User: A proline sits in a loop beside the strands that form much of this site on PilZ, a type IV pilus assembly protein from Oleidesulfovibrio.

The target sequence is: MHRVCLDLPEDLLGAVQRLAGKDGVSTPVWMVRTLRERIAAEDERMSADRRRHPRIPVGLKGSIRMNGSGVTSAAGVHDVSLGGVWLSVGQPHGQEPDVTALLQRGAVFELVFSLPGGGRPVLLHCQVVRRSAGEKAHVGARLLTAEWNSLNGLHAFVERSVAAAGEVNSV

The starting minibinder, 68 residues long, is: SKEELKEYMNKKFEEDQDKISKFSKEQQKYLIALFELALNLAENGEEDDAREIFKAYQDEYYEYVKEQ

In silico complex, binder last:
Amino acid sequence: MHRVCLDLPEDLLGAVQRLAGKDGVSTPVWMVRTLRERIAAEDERMSADRRRHPRIPVGLKGSIRMNGSGVTSAAGVHDVSLGGVWLSVGQPHGQEPDVTALLQRGAVFELVFSLPGGGRPVLLHCQVVRRSAGEKAHVGARLLTAEWNSLNGLHAFVERSVAAAGEVNSV
Amino acid sequence: SKEELKEYMNKKFEEDQDKISKFSKEQQKYLIALFELALNLAENGEEDDAREIFKAYQDEYYEYVKEQ
């Protein structure tokens, strides 16, 4: 259990106290429960998204650009879907910027890479939803938006990849 | 060399800025992203991949110029 102190605007505090009172609980209990409910809803949304969007294993070279700071880094793209990507960043050389500290949950970045088989490179606007520990930062990101040609290219690639997997399983 | 490739790409990108500034916001973002990917590839010693991406940048740039 960690203790956190918050400075709340008077109107927000009043609203929270009214809602907690309406529910018959203390203000701290109401806040903790509400935060837990919001986190659980976000986790369920991410799980449902993963079930709807097949993930295609890839091994692609890409580049990211952090929104706001503009810091860029090389990235390895490990899987892609219509809902998101799994990628790594790190320091294969000591000269690259260390974006690991910037890739916190909620961080927004642009990702550019070429799909297998060539074609028009894909540019995706992504948000970090999870990250792993380790020397290389492995990041799961959801797709926020992309320009139309990038979405079409990604969609066609996923469709081809799913179709190919189905053919291997045919009798 | 990678320094020669980086210098070439930077020079071309700078020359293109006047026209790029007149493209749509989406077009500008896409070209900038391609240029940055090409630079990162060159910096990491992936010169053939860098040239391929920069070719894609140039092809797209001239496509947008024609649309003007």

How do they meet?

Advisor: The binder's second helix lies across the target's strands and reaches that proline, Pro121, which the third helix also touches. All structures and binding effects here come from computer prediction, not experiment. Each candidate changes the parent sequence, the best binder so far.

User: What does Glu52→Asn do?

Advisor: It scores level with the parent sequence, which stays. Neither side chain at this third-helix position keeps in touch with the target.

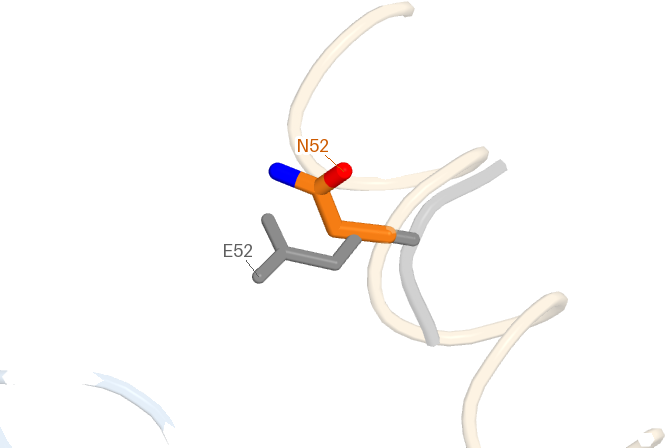
Glu52→Asn, with no target residue near enough to draw; close-ups show old side chains in gray, new ones in orange and target residues in blue. Only one of the repeated predictions is pictured each time, with dashes for its possible hydrogen bonds; some don't hold up in repeat predictions, and the text doesn't count them.

User: And Asn40→Tyr with Asn44→Arg?

Advisor: The pair is predicted to bind far worse. In the second helix, Asn40 hydrogen-bonds to the target's Ser63, and Asn44 grazes its Ala74. The larger replacements may crowd these strands, but the candidate has no reliable placement to inspect.

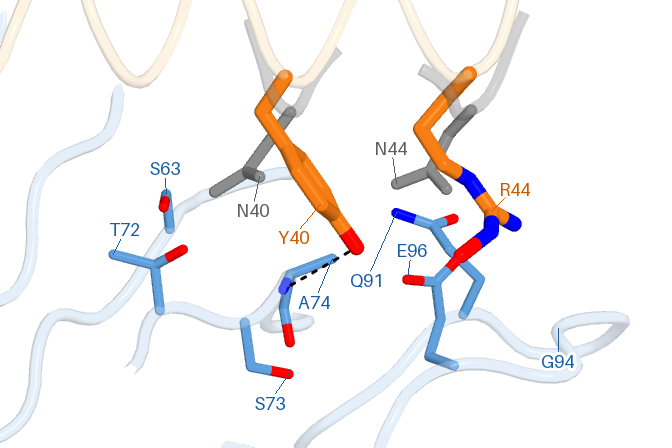
Asn40→Tyr and Asn44→Arg, with target Ser63, Ala74 and Glu96.

User: How about Glu43→Met and Asp49→Glu?

Advisor: Predicted binding is about the same, so neither is kept. Position 43 makes no lasting contact either way. Asp49's salt bridge to the target's Lys61 fades to a faint touch with glutamate, suggesting that it is dispensable.

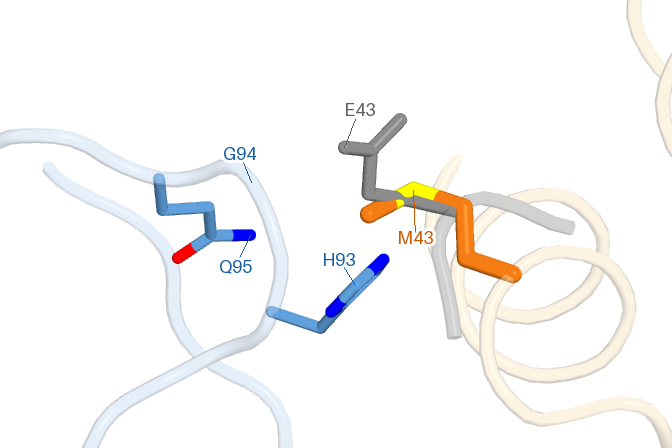
Glu43→Met, with target His93, Gly94 and Gln95.

User: What about Ala33→Leu plus Leu34→Tyr?

Advisor: This candidate scores far below the parent sequence. Ala33 nestles against the target's Val112 and Leu123, and Leu34 against its Pro121. Extra bulk may not fit this nonpolar patch, though the new arrangement is too uncertain to tell.

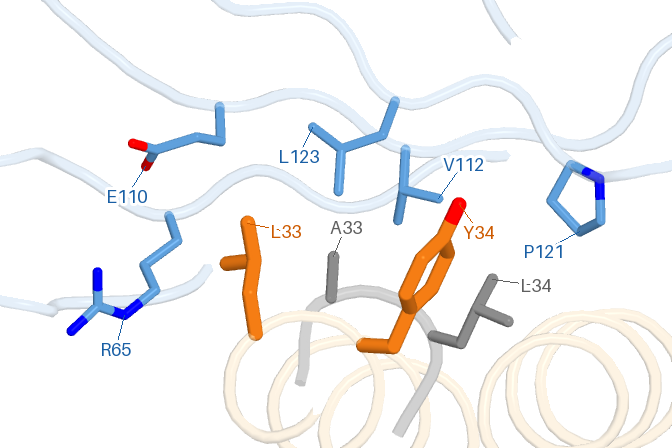
Ala33→Leu and Leu34→Tyr, with target Val112, Pro121 and Leu123.

User: Lys29→Leu together with Asn40→Asp?

Advisor: Predicted binding is far worse, with no dependable docking. Lys29 only brushes the target's Glu110 and Leu123. Aspartate at 40 brings a charge and cannot donate a hydrogen bond to target Ser63 as asparagine can, but either change could be responsible.

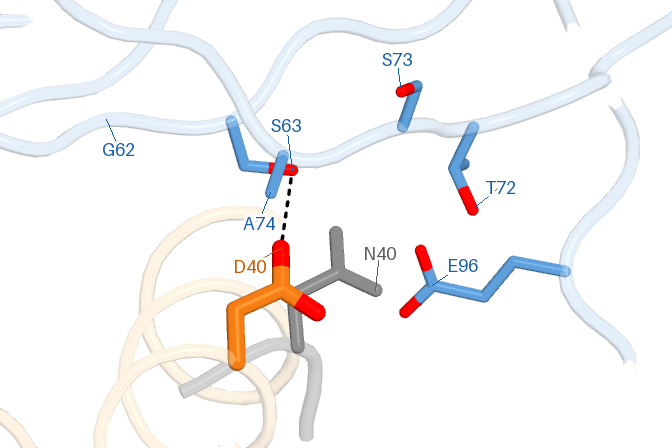
Asn40→Asp, with target Ser63, Thr72 and Ala74.

User: Suppose Ala33→Leu comes with Glu46→Ala.

Advisor: That scores far below the parent sequence, and its position on the target is unresolved. Glu46, in a binder loop, forms a salt bridge with target Lys61 that alanine cannot make. Leucine at 33 features in both this loss and an earlier one, hinting at limited room, though it is never tested alone.

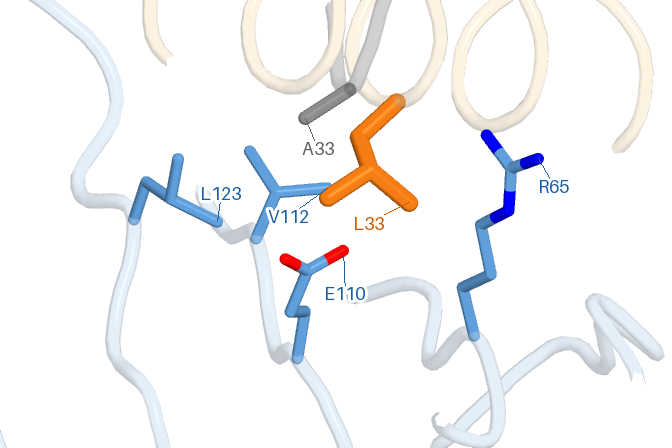
Ala33→Leu, with target Val112 and Leu123.

User: What happens with Glu43→Lys and Glu60→Pro?

Advisor: They are predicted to bind worse. Lys43 gains a salt bridge to target Glu96, but position 60 loses its bridge to target Arg120. Proline may also disturb the third helix.

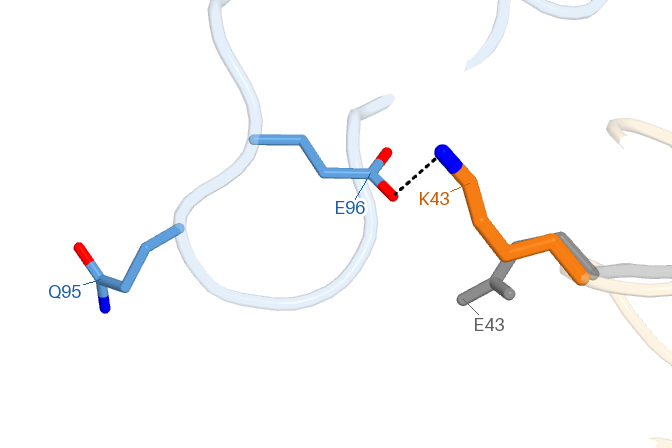
Glu43→Lys, with target Gln95 and Glu96.

User: And Asn40→Asp with Leu41→Ile?

Advisor: The candidate scores far below the parent sequence and finds no convincing fit. Leu41 rests on target Lys61, and isoleucine's branching could spoil that contact. Aspartate at 40 is again a suspect, though not an isolated one.

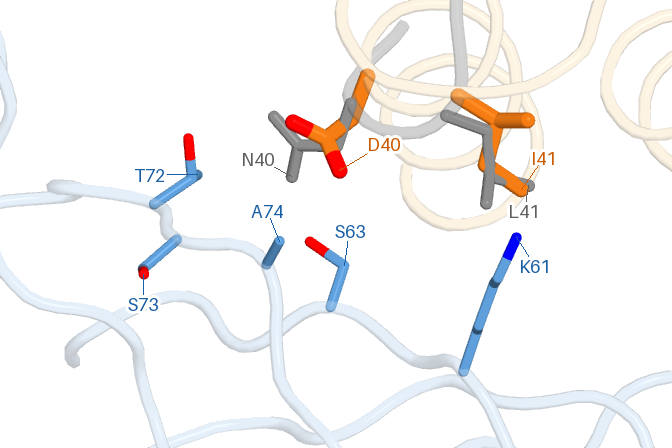
Asn40→Asp and Leu41→Ile, with target Lys61, Ser63 and Ala74.

User: How do Leu34→Ile and Glu46→Lys fare?

Advisor: Worse, by prediction. Ile34 keeps target Pro121 and adds Val112, while binder Glu60 settles against target Arg120. But Lys46 replaces a salt bridge with a positive charge beside target Lys61, and that repulsion plausibly outweighs the gains.

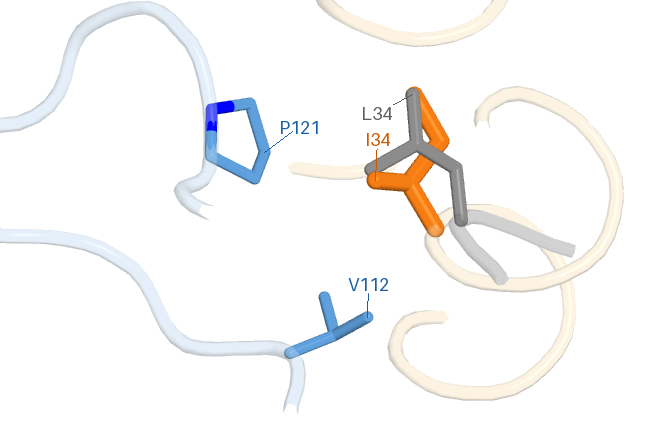
Leu34→Ile, with target Val112 and Pro121.

User: What about Asn40→Ile alone?

Advisor: It is predicted to bind better and becomes the parent sequence. Isoleucine trades the hydrogen bond to target Ser63 for nonpolar contact with Ala74, and binder Leu37 also leaves Ser63. A moderately sized hydrophobic side chain apparently suits this spot.

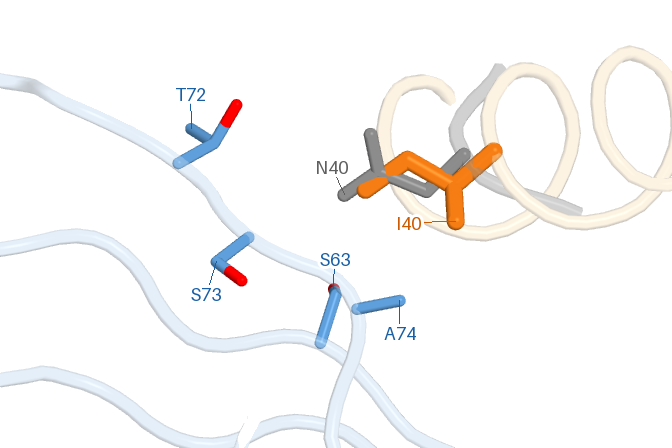
Asn40→Ile, with target Ser63 and Ala74.

User: Asn44→Gln with Ala56→Ser?

Advisor: This scores above the parent sequence, and both changes carry forward. Gln44 skims target Lys61 as well as Ala74, Ser56 lies against target Pro121 as alanine does, and binder Asp49 loses its salt bridge. These contacts don't explain the gain.

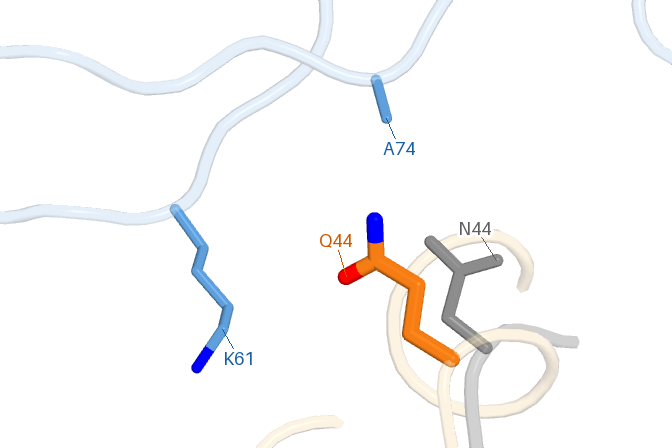
Asn44→Gln, with target Lys61 and Ala74.

User: What does Tyr30→Ser do?

Advisor: It is predicted to bind far worse, leaving no trustworthy complex. Tyr30, on the second helix, presses against the target's Arg120, Pro121 and Leu123 and hydrogen-bonds to Pro121's backbone. Serine is presumably too small to do either job.

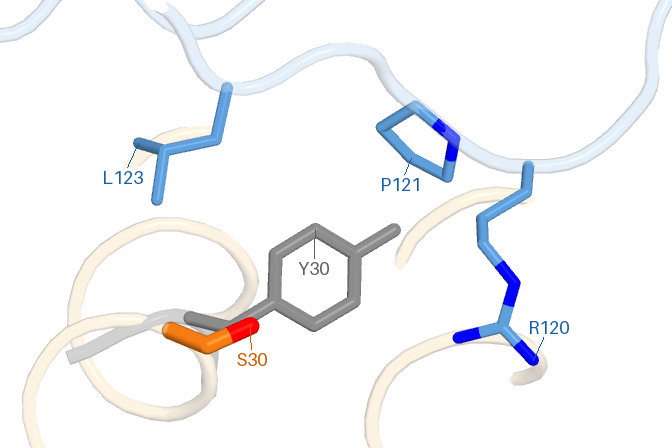
Tyr30→Ser, with target Arg120, Pro121 and Leu123.

User: And Lys29→Arg with Ser56→His?

Advisor: Together they score above the parent sequence and are adopted. Arg29 keeps the salt bridge that lysine now makes with target Glu110, despite nearing positive Arg65, and His56 stays on target Pro121. Binder Glu26 gains a hydrogen bond to the backbone of target Trp148, and binder Tyr30 reaches target Glu147. Neither change can be credited separately.

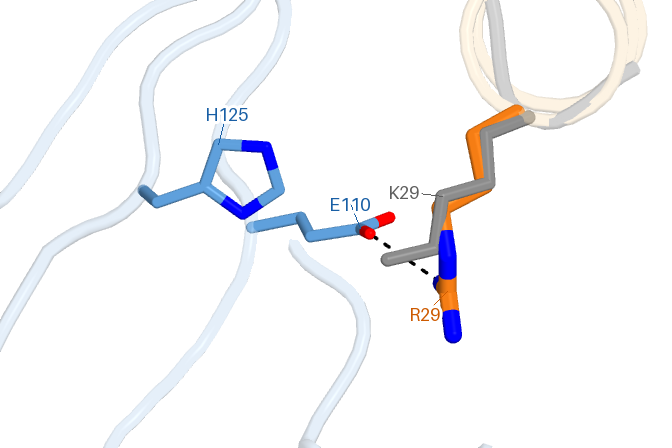
Lys29→Arg, with target Glu110 and His125.

User: How about Leu37→His and Glu43→Asn?

Advisor: Predicted binding is better, making this the parent sequence. His37 retains leucine's contacts with target Gly62 and Val112 and adds a hydrogen bond to Ser63, while position 43 remains unengaged. Binder Glu60 and Tyr64 gain contacts with target Arg120, though Ala33 leaves target Val112. Histidine's polar ring may suit this mixed surface, but it is not tested alone.

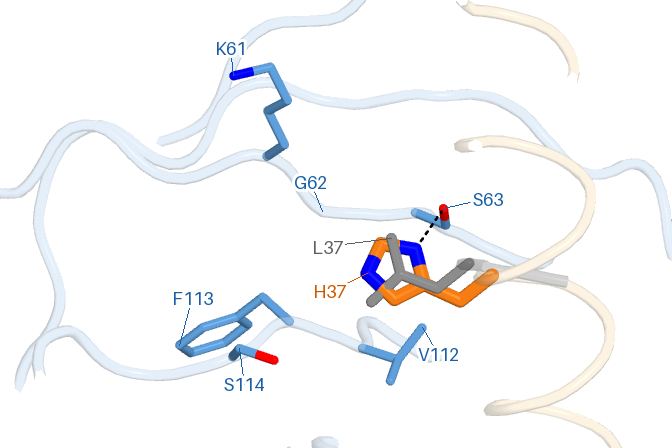
Leu37→His, with target Gly62, Ser63 and Val112.

User: Glu46→Arg?

Advisor: It scores below the parent sequence. Arginine touches target Lys61, as glutamate does, but brings like charges together, and binder Leu41 loses its contact there. As with lysine at 46, repulsion is the likely cause.

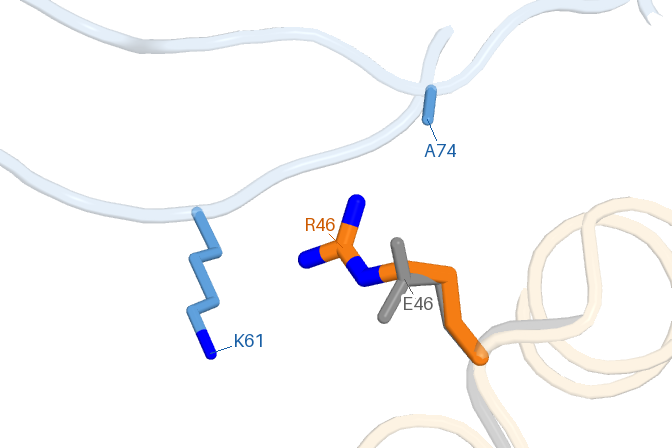
Glu46→Arg, with target Lys61 and Ala74 and the old binder overlaid on the new pose.

User: What about Arg29→Glu?

Advisor: Predicted binding is essentially unchanged, so arginine stays. A salt bridge with target Glu110 becomes a pairing of like charges at no evident cost, suggesting that this bridge contributes little.

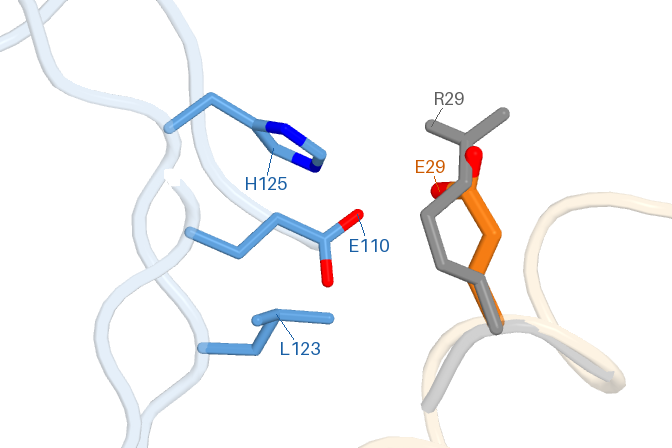
Arg29→Glu, with target Glu110, Leu123 and His125.

User: And Glu26→Lys with Tyr30→Lys?

Advisor: The pair is predicted to bind far worse. Lys26 loses touch with target Glu147 and Trp148. Lys30 forms a salt bridge to Glu147, but abandons Pro121 and Leu123 and sits near positive Arg120. Contacts from binder Ala33, Leu41 and Glu60 also drop away.

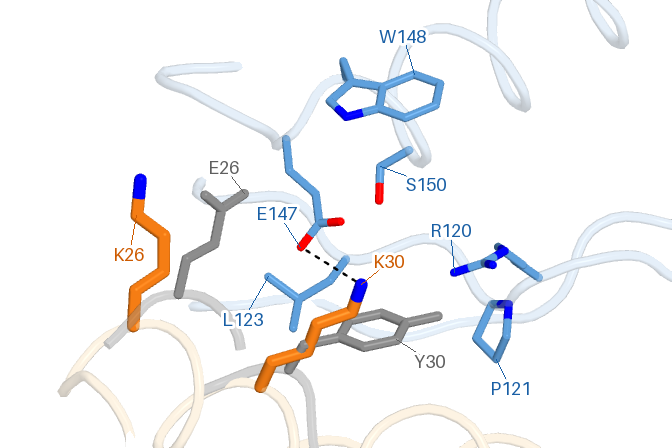
Glu26→Lys and Tyr30→Lys, with target Arg120, Pro121, Glu147 and Trp148.

User: What of Tyr30→Lys with His37→Leu?

Advisor: It scores far below the parent sequence. Lys30 keeps the backbone hydrogen bond to target Pro121 and links to Glu147 and Ser150, but no longer lies against Arg120 or Pro121. Leu37 lacks the hydrogen bond to target Ser63, and binder Glu26 and Ile40 lose contacts, although Ala33, Leu34 and His56 gain some. Since leucine at 37 is tolerated in earlier parents, the missing tyrosine ring is the likelier cause.

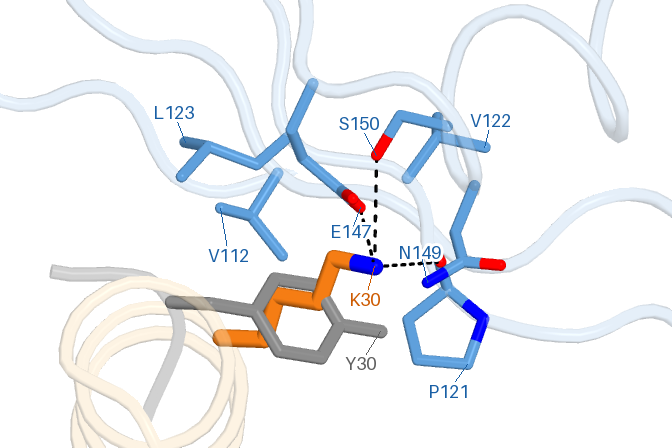
Tyr30→Lys, with target Pro121, Leu123, Glu147 and Ser150.

User: Which design is best overall, and what does this target want?

Advisor: The best carries Lys29→Arg, Leu37→His, Asn40→Ile, Glu43→Asn, Asn44→Gln and Ala56→His. It is predicted to bind far better than the start, with a confidently modelled interface.

Its sequence is: SKEELKEYMNKKFEEDQDKISKFSKEQQRYLIALFEHALILANQGEEDDAREIFKHYQDEYYEYVKEQ

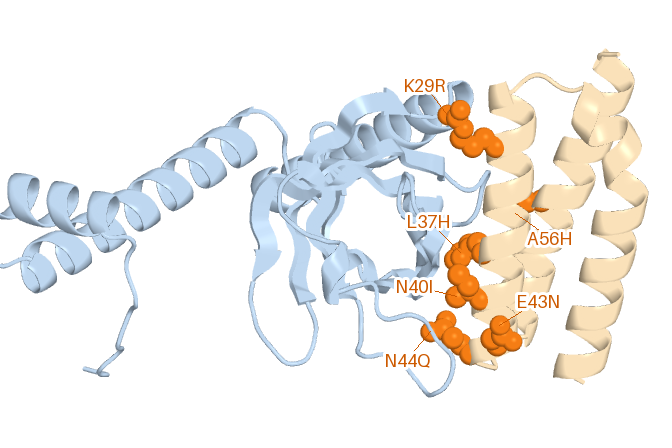
The final complex, with the target in pale blue, the binder in pale orange and side chains that differ from the start as orange spheres.

The predictions favor tyrosine at binder position 30, spanning the target's Arg120, Pro121 and Leu123, with binder Leu34, Ile53 and His56 also surrounding Pro121. Along the strands, they favor a small residue at 33, histidine at 37 against target Ser63 and a moderate hydrophobe at 40 over target Ala74. Around the edges, the best design pairs Glu36 with target Arg65, Leu41 and Glu46 with target Lys61, Glu60 and Tyr64 with target Arg120, and Glu26 with the backbone of target Trp148. Positions 29, 43, 49 and 52 appear more forgiving.

The predictions argue against replacing Tyr30 or putting a positive charge at 46. Less firmly, since these appear only in pairs, they disfavor leucine at 33, aspartate or tyrosine at 40 and proline at 60.